Mutating a nanobody against a CsgH-like protein

The target is a CsgH-like domain-containing protein from Devosiaceae.

Target sequence: MNCDIVKVETPSSIELVGKVSSSEPAEGSYHFVIEKQGPSGRSDITQSGDFLIGAGDGEEEVGRVTLDMDPSAFYVAHLVIEWNGGEIDCRYDSRN

Starting nanobody, numbered sequentially along its chain: EVQLVESGGGLVQAGGSLRLSCVASGIIIDDTRLAWYRQPPGNERDWVATIVLSLKLYADSVKGRFTVSRDNAKNTLYLQMNSLEPEDTATYYCWDSTRKIWGQGTLVTVSS

In silico complex, binder last:
Amino acid sequence: MNCDIVKVETPSSIELVGKVSSSEPAEGSYHFVIEKQGPSGRSDITQSGDFLIGAGDGEEEVGRVTLDMDPSAFYVAHLVIEWNGGEIDCRYDSRN
Amino acid sequence: EVQLVESGGGLVQAGGSLRLSCVASGIIIDDTRLAWYRQPPGNERDWVATIVLSLKLYADSVKGRFTVSRDNAKNTLYLQMNSLEPEDTATYYCWDSTRKIWGQGTLVTVSS
């Protein structure tokens, strides 16, 4: 079981896309949490749900968030994946 | 060096309350995925609660009775335990899943 958070950037927007993959058939739950941190405080978005992956070629998009183009802020995100065999966590930080 | 130190355990009557603390040093916990686990006597460690950013998750056995929280200024993770039952008797550990670090544990004993 693997996860990833991918930044997708266009001239007018930035998105964070959560992904889960497995070489074996798998199902479980995901929690995608993104926090904007800036001078005026912090705010966040949570997306949650279930996923199902078929064998051998399975990668599932499990969340997609469009970020504000705010030069005074940065974003930290976590994608938490839970399944019968355990849990994993992927982290994204816009400053890196 | 990264360390997690639990405190706040003790003996309490069934129906009572305790608040556990986990003080972190060597890391900043405000964006770290942290969890509480417990190990009942003679058993394996069981997951209790997780906090990451604003997300809070709980095991079904504690939902509605336990609340996880953190204080970023004190770099401390908390577990508020209400309506305690004898089955909650365990050593409670905090866990940093990013760094794979356990605390030393704090014992909670709930008498009937």
């Amino acid at each position: 079981m693997n996860c990833d958070i991918v930044k997708v950037e266009t001239p007018s927007s930035i998105e964070l896309v959560g992904k889960v993959s497995s070489s074996e058939p798998a199902e479980g739950s995901y929690h995608f949490v993104i926090e904007k941190q800036g001078p005026s405080g912090r705010s966040d978005i949570t997306q949650s749900g279930d996923f199902l992956i078929g064998a051998g070629d399975g990668e599932e998009e499990v969340g997609r968030v469009t970020l504000d183009m705010d030069p005074s802020a940065f974003y930290v995100a976590h994608l938490v994946i839970e399944w019968n065999g355990g849990e994993i966590d992927c982290r994204y930080d816009s400053r890196n | 060096e990264v360390q997690l130190v639990e405190s706040g355990g003790g003996l309490v009557q069934a129906g009572g309350s305790l608040r556990l603390s986990c003080v972190a040093s060597g890391i900043i916990i405000d964006d770290t995925r942290l969890a509480w686990y417990r190990q009942p006597p003679g058993n394996e460690r069981d997951w209790v609660a997780t906090i990451v950013l604003s997300l809070k998750l709980y095991a079904d056995s504690v939902k509605g009775r336990f609340t996880v929280s953190r204080d970023n200024a004190k770099n401390t993770l908390y577990l508020q335990m209400n309506s305690l039952e004898p089955e909650d008797t365990a050593t409670y550990y905090c866990w940093d899943s990013t760094r794979k670090i356990w605390g030393q544990g704090t014992l909670v004993t709930v008498s009937s």

Every structure and outcome here is a computed prediction of the interface, not a laboratory measurement.

What does D31Y do in the nanobody's CDR1?

Result: It scores below the starting design. Binder Asp31 touches target Val76, makes a backbone hydrogen bond to His78 and forms a salt bridge with Arg91, though it lies near the like-charged Asp93. Tyrosine removes the charge and adds bulk, either of which may explain why the variant has no reliable pose.

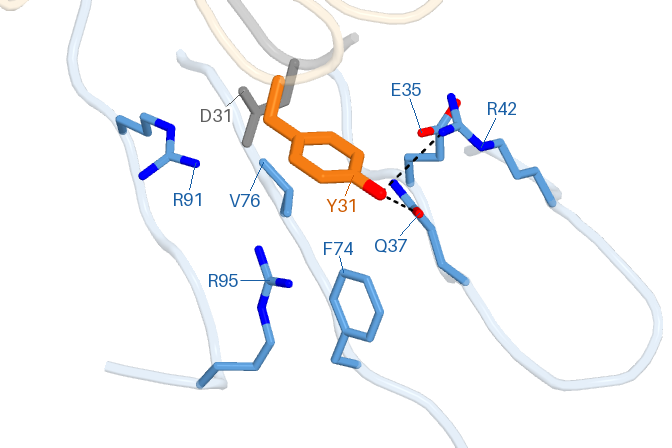
D31Y near target Val76 and Arg91, with the old side chain gray, the new one orange and target residues blue. Only one of the repeated predictions is pictured each time, with dashes for its possible hydrogen bonds; the text counts only contacts that most of the models share.

How does S54Y+S97D, spanning CDR2 and CDR3, compare?

Result: This variant also scores below the start, and its placement is uncertain. Binder Ser54 hydrogen-bonds to target Asp44, while Ser97 grazes Asp89. A ring might crowd the first site, or a new negative charge might repel the aspartate at the second.

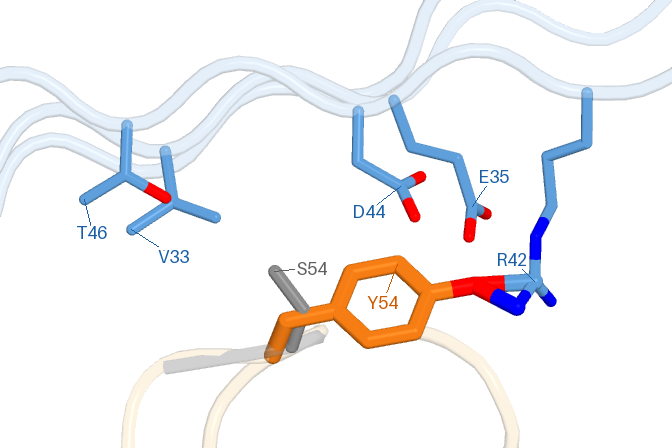
S54Y with target Arg42, Asp44 and Thr46.

What happens with T32S+L53F+K56I?

Result: It scores above the start and becomes the best design so far. Binder Phe53 keeps leucine's contacts with target Val33, Glu35, Val76 and His78 and also reaches Asp44. Ser32 now brushes His78, while position 56 stays off the target. Elsewhere, binder Trp47 and Thr50 gain contacts with target Glu87, and Leu57 with Val80, as Asp31 loosens from Val76. A broad ring plausibly suits this partly nonpolar strand surface, but the credit cannot be divided among the three mutations.

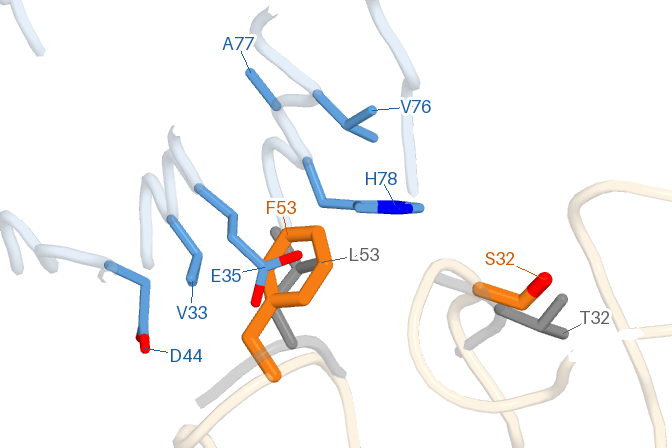
L53F and T32S with target Val33, Glu35, Val76 and His78.

With those three carried forward, how does L55R+L57F in CDR2 fare?

Result: It scores far below the best design so far and cannot be placed with confidence. Both binder leucines rest against target His31, with Leu55 also on Val33 and Leu57 on Val80. Arginine's charge or phenylalanine's bulk may fit this patch poorly.

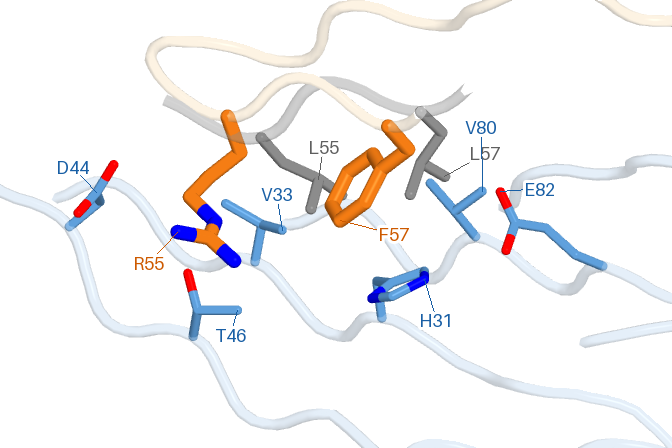
L55R and L57F with target His31, Val33 and Val80.

What about S97I alone in CDR3?

Result: The variant scores far below the best design so far, with no dependable pose. Binder Ser97 now hydrogen-bonds to target Asp89. Isoleucine cannot make that side-chain bond and brings a branched, greasy group to a carboxylate, a likely mismatch.

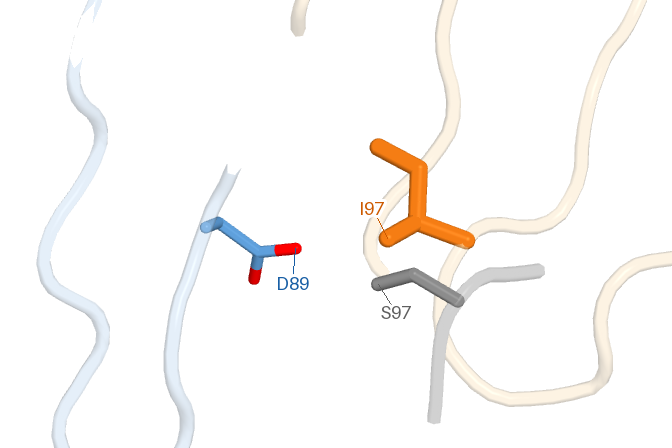
S97I beside target Asp89.

What difference does one hydroxyl make in F53Y?

Result: Tyrosine scores below phenylalanine, and the pose becomes uncertain. The binder's Phe53 ring lies among target Val33, Glu35, Asp44, Val76 and His78. The added hydroxyl may lack room or a suitable partner there.

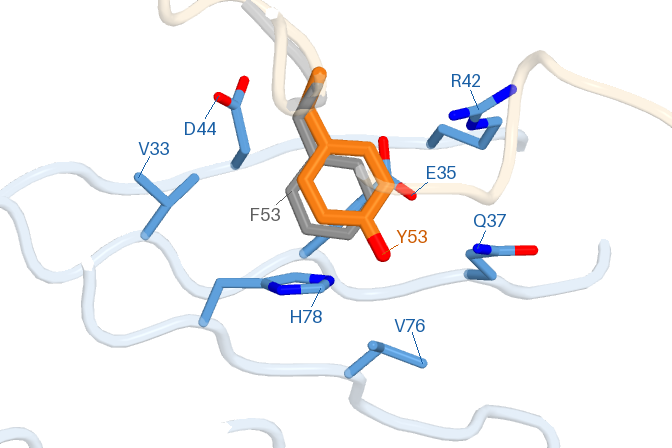
F53Y among target Val33, Glu35, Asp44, Val76 and His78.

How do the three aromatic residues of D31Y+R33Y+T98W perform?

Result: Together they score far below the best design so far, without a credible pose. Binder Asp31 makes only light contacts at this stage, but Arg33 forms a salt bridge with target Glu87 and touches Asp89, and Thr98 meets Arg91. Losing the charge pair or crowding this polar area could be responsible.

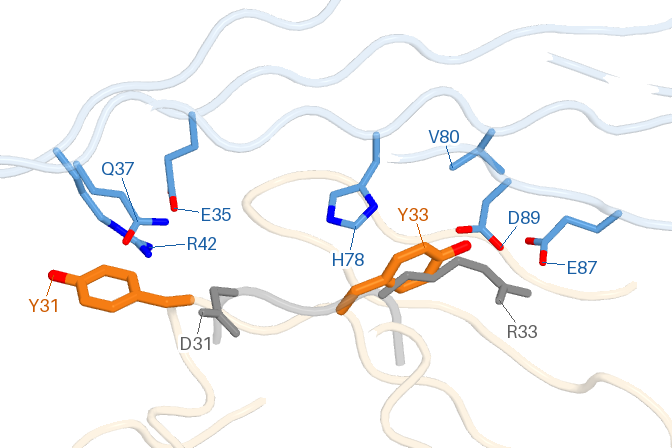
R33Y and D31Y with target Gln37, His78, Glu87 and Asp89.

Where does D31T+R99N land?

Result: It scores above the best design so far, and both mutations are kept. Where binder Asp31 only skims the surface, Thr31 sits against target Val76 and hydrogen-bonds to Arg91 and, through a backbone bond, to His78. Threonine's methyl and hydroxyl seem suited to these mixed neighbors. Binder Asp30 also gains contact with target Arg42, and Ser54 a backbone bond to Asp44, while Leu57 leaves Val80. Position 99 in CDR3 has no lasting contact either way, but an indirect contribution remains possible.

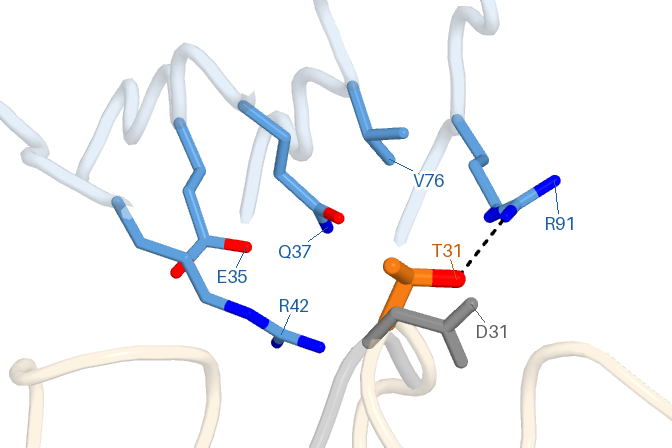
D31T with target Gln37, Val76 and Arg91.

What comes of F53H+L55A in CDR2?

Result: The pair scores far below the new best, and no clear pose emerges. Histidine is smaller and more polar than binder Phe53, and alanine offers less surface than Leu55, which covers target His31 and Val33. Together they probably thin the nonpolar contact around Val33.

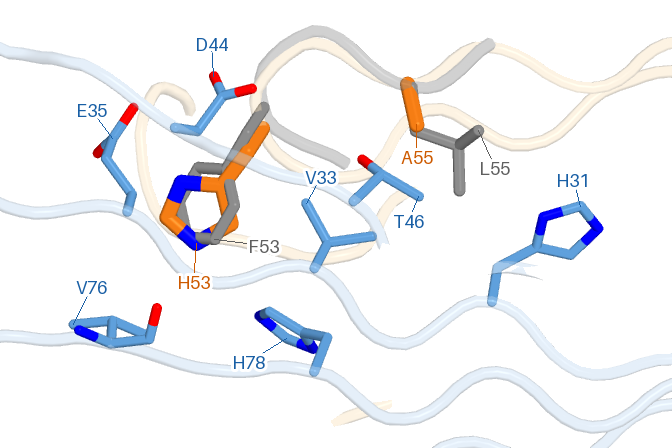
F53H and L55A laid onto the earlier design's pose, with target His31, Val33 and Val76.

And L57H on its own?

Result: This mutation scores far above the best design so far and is carried forward. Binder Leu57 touches target His31, whereas His57 has no consistent target contact. Elsewhere, binder Asp30 gains a hydrogen bond to target Gln37, though it nears the like-charged Glu35, and Thr31 gains a backbone bond to Arg91. Some packing goes: Asp30 against Arg42, Phe53 against Asp44 and Leu55 against His31. The nanobody may settle slightly differently, but the contacts do not explain so large a gain.

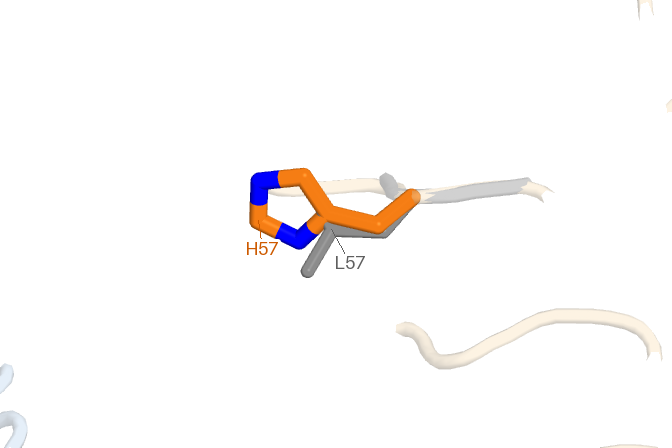
L57H with the old binder laid onto the new pose and no target residue close enough to draw.

What is the effect of T31E+R33A+S97N?

Result: It scores far below the design carrying His57, and its position is unresolved. Binder Thr31 bonds to target His78 and Arg91, Arg33 pairs with Glu87 while lying over His78, Val80 and Asp89, and Ser97 bonds to Asp89. Alanine cannot keep the salt bridge, and the two longer side chains may misalign the hydrogen bonds.

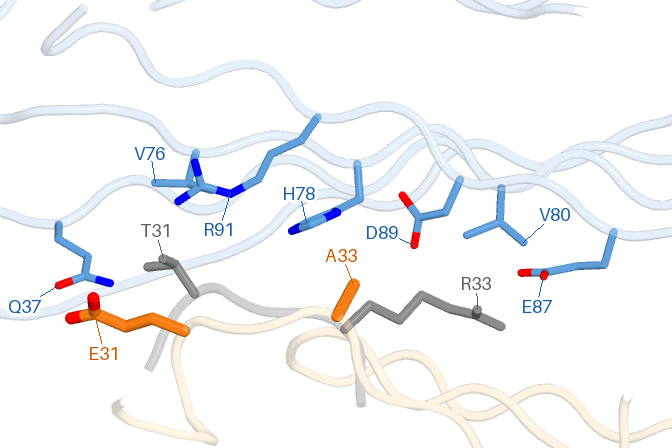
T31E and R33A with target His78, Glu87, Asp89 and Arg91.

How does T31Y+V52S turn out?

Result: This variant scores far below the best design so far and lacks a trustworthy pose. Tyrosine at binder position 31 again may be too large for the site by target Val76 and Arg91. Serine could also weaken the nonpolar contact that Val52 in CDR2 makes with target His78.

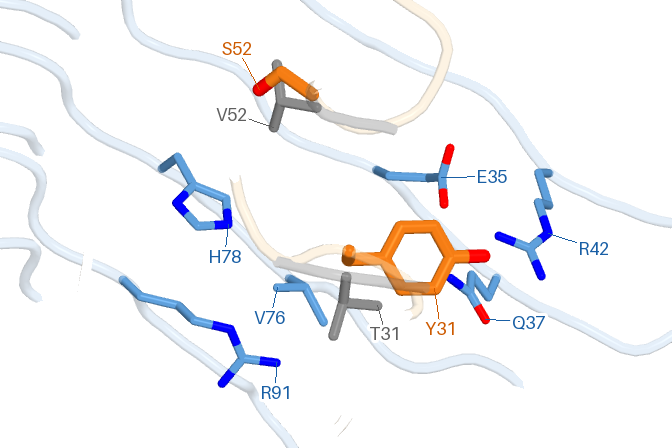
T31Y and V52S laid onto the earlier design's pose, with target Val76, His78 and Arg91.

What follows from R33N+S97N+K100F?

Result: The combination scores far below the best design so far, with no settled placement. Neutral, shorter Asn33 cannot reproduce the binder's salt bridge to target Glu87, and Asn97 may disturb the bond to Asp89. Lys100 in CDR3 only brushes target Ile88, so its replacement is harder to interpret.

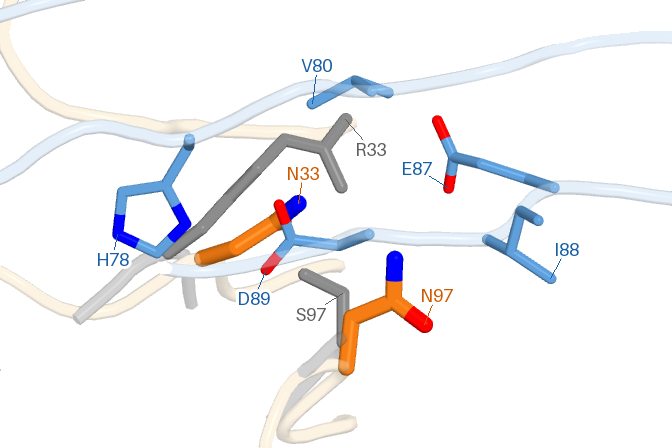
R33N and S97N with target Glu87, Ile88 and Asp89.

How about S54V+S97N+T98R?

Result: It too scores far below the best design so far, and the pose is unclear. All three mutations remove a hydroxyl from a binder residue bonded to a target aspartate: Ser54 to Asp44, and Ser97 and Thr98 to Asp89. Arg98 might also be repelled by target Arg91, which Thr98 touches.

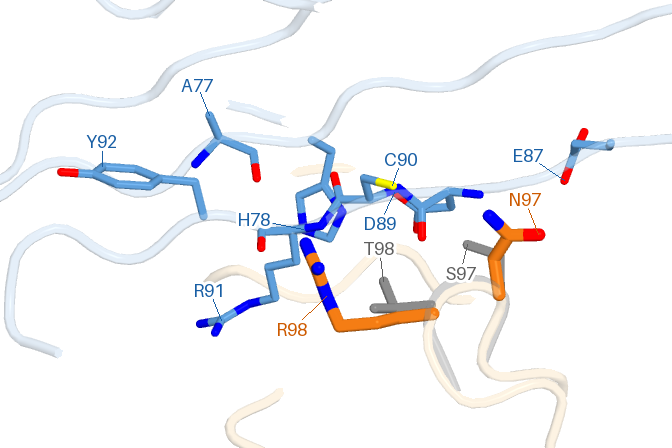
T98R and S97N laid onto the earlier design's pose, with target Glu87, Asp89 and Arg91.

How does asparagine compare with threonine in T31N?

Result: Asparagine scores below threonine. Binder Asn31 retains the contact with target Val76, the backbone bond to His78 and one hydrogen bond to Arg91. However, the backbone bond to Arg91 disappears, as does neighboring Asp30's bond to target Gln37. Threonine's branched shape may position the loop better.

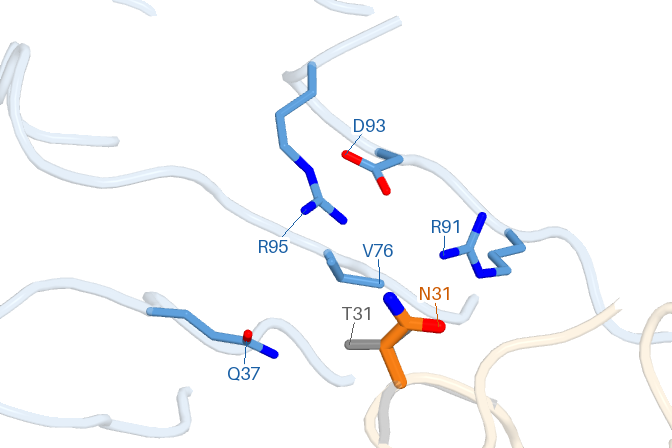
T31N with target Gln37, Val76 and Arg91.

What does R33A+S97N+T98Y produce?

Result: It scores far below the best design so far. Binder Ala33 touches only target His78, losing Val80, Asp89 and the Glu87 salt bridge. Asn97 turns from Asp89 to Ile88 and the backbone of Glu87, while Tyr98 still meets Arg91 but makes no bonds to Asp89. New contacts elsewhere, including binder Thr50 with target Glu87, apparently cannot offset the release of Asp89 by all three positions.

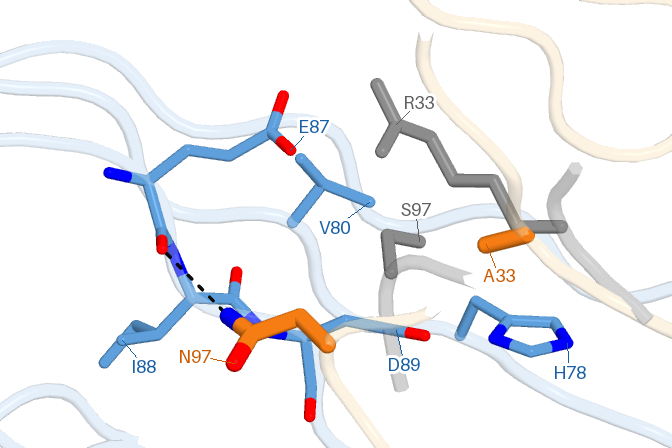
R33A and S97N with target His78, Val80, Glu87 and Asp89.

What happens with V52Y+K100A?

Result: The variant scores far below the best design so far, and its docking is uncertain. Tyrosine may overfill the space where binder Val52 meets target His78, although losing Lys100's slight contact with target Ile88 could also matter.

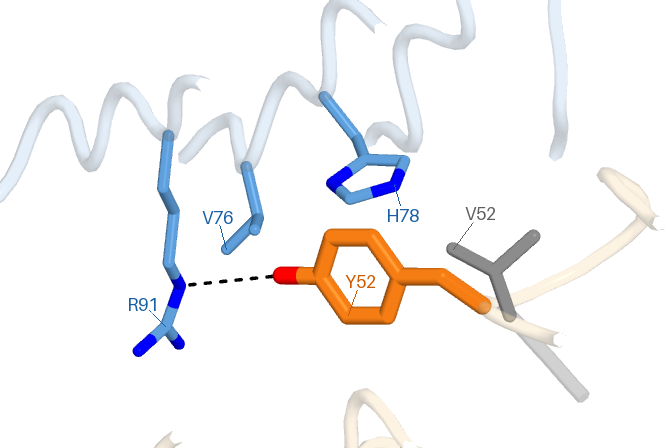
V52Y with target Val76, His78 and Arg91.

The overall best design carries D31T+T32S+L53F+K56I+L57H+R99N. It scores far above the start and has a confidently predicted interface.

Final sequence: EVQLVESGGGLVQAGGSLRLSCVASGIIIDTSRLAWYRQPPGNERDWVATIVFSLIHYADSVKGRFTVSRDNAKNTLYLQMNSLEPEDTATYYCWDSTNKIWGQGTLVTVSS

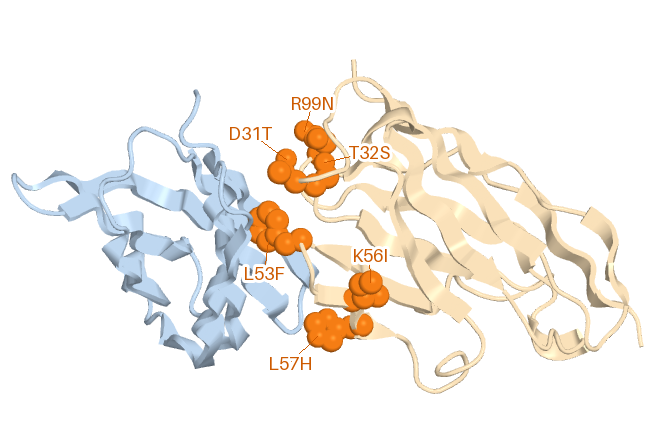
The final complex, with the target pale blue, the binder pale orange and side chains that differ from the start as orange spheres.

Against this target's strands, the predictions favor a nonpolar CDR2 patch flanked by compact polar residues. Binder Phe53 covers target Val33, Ile34, Glu35, Val76 and His78, supported by Val52 on His78 and Leu55 on Val33. Position 31 favors threonine, which touches Val76 and bonds to His78 and Arg91, while Asp30 beside it engages Gln37 and Arg42. Histidine is preferred to leucine at position 57, despite having no steady contact.

The target's acidic residues appear to want a positive charge or small hydroxyl groups: binder Arg33 for Glu87, Ser54 for Asp44, and Ser97 and Thr98 for Asp89. Single mutations argue against tyrosine at 31 or 53, asparagine at 31 and isoleucine at 97. The predictions also disfavor replacing Arg33, Val52, Ser54, Leu55 or Thr98, though that evidence comes only from combined mutations.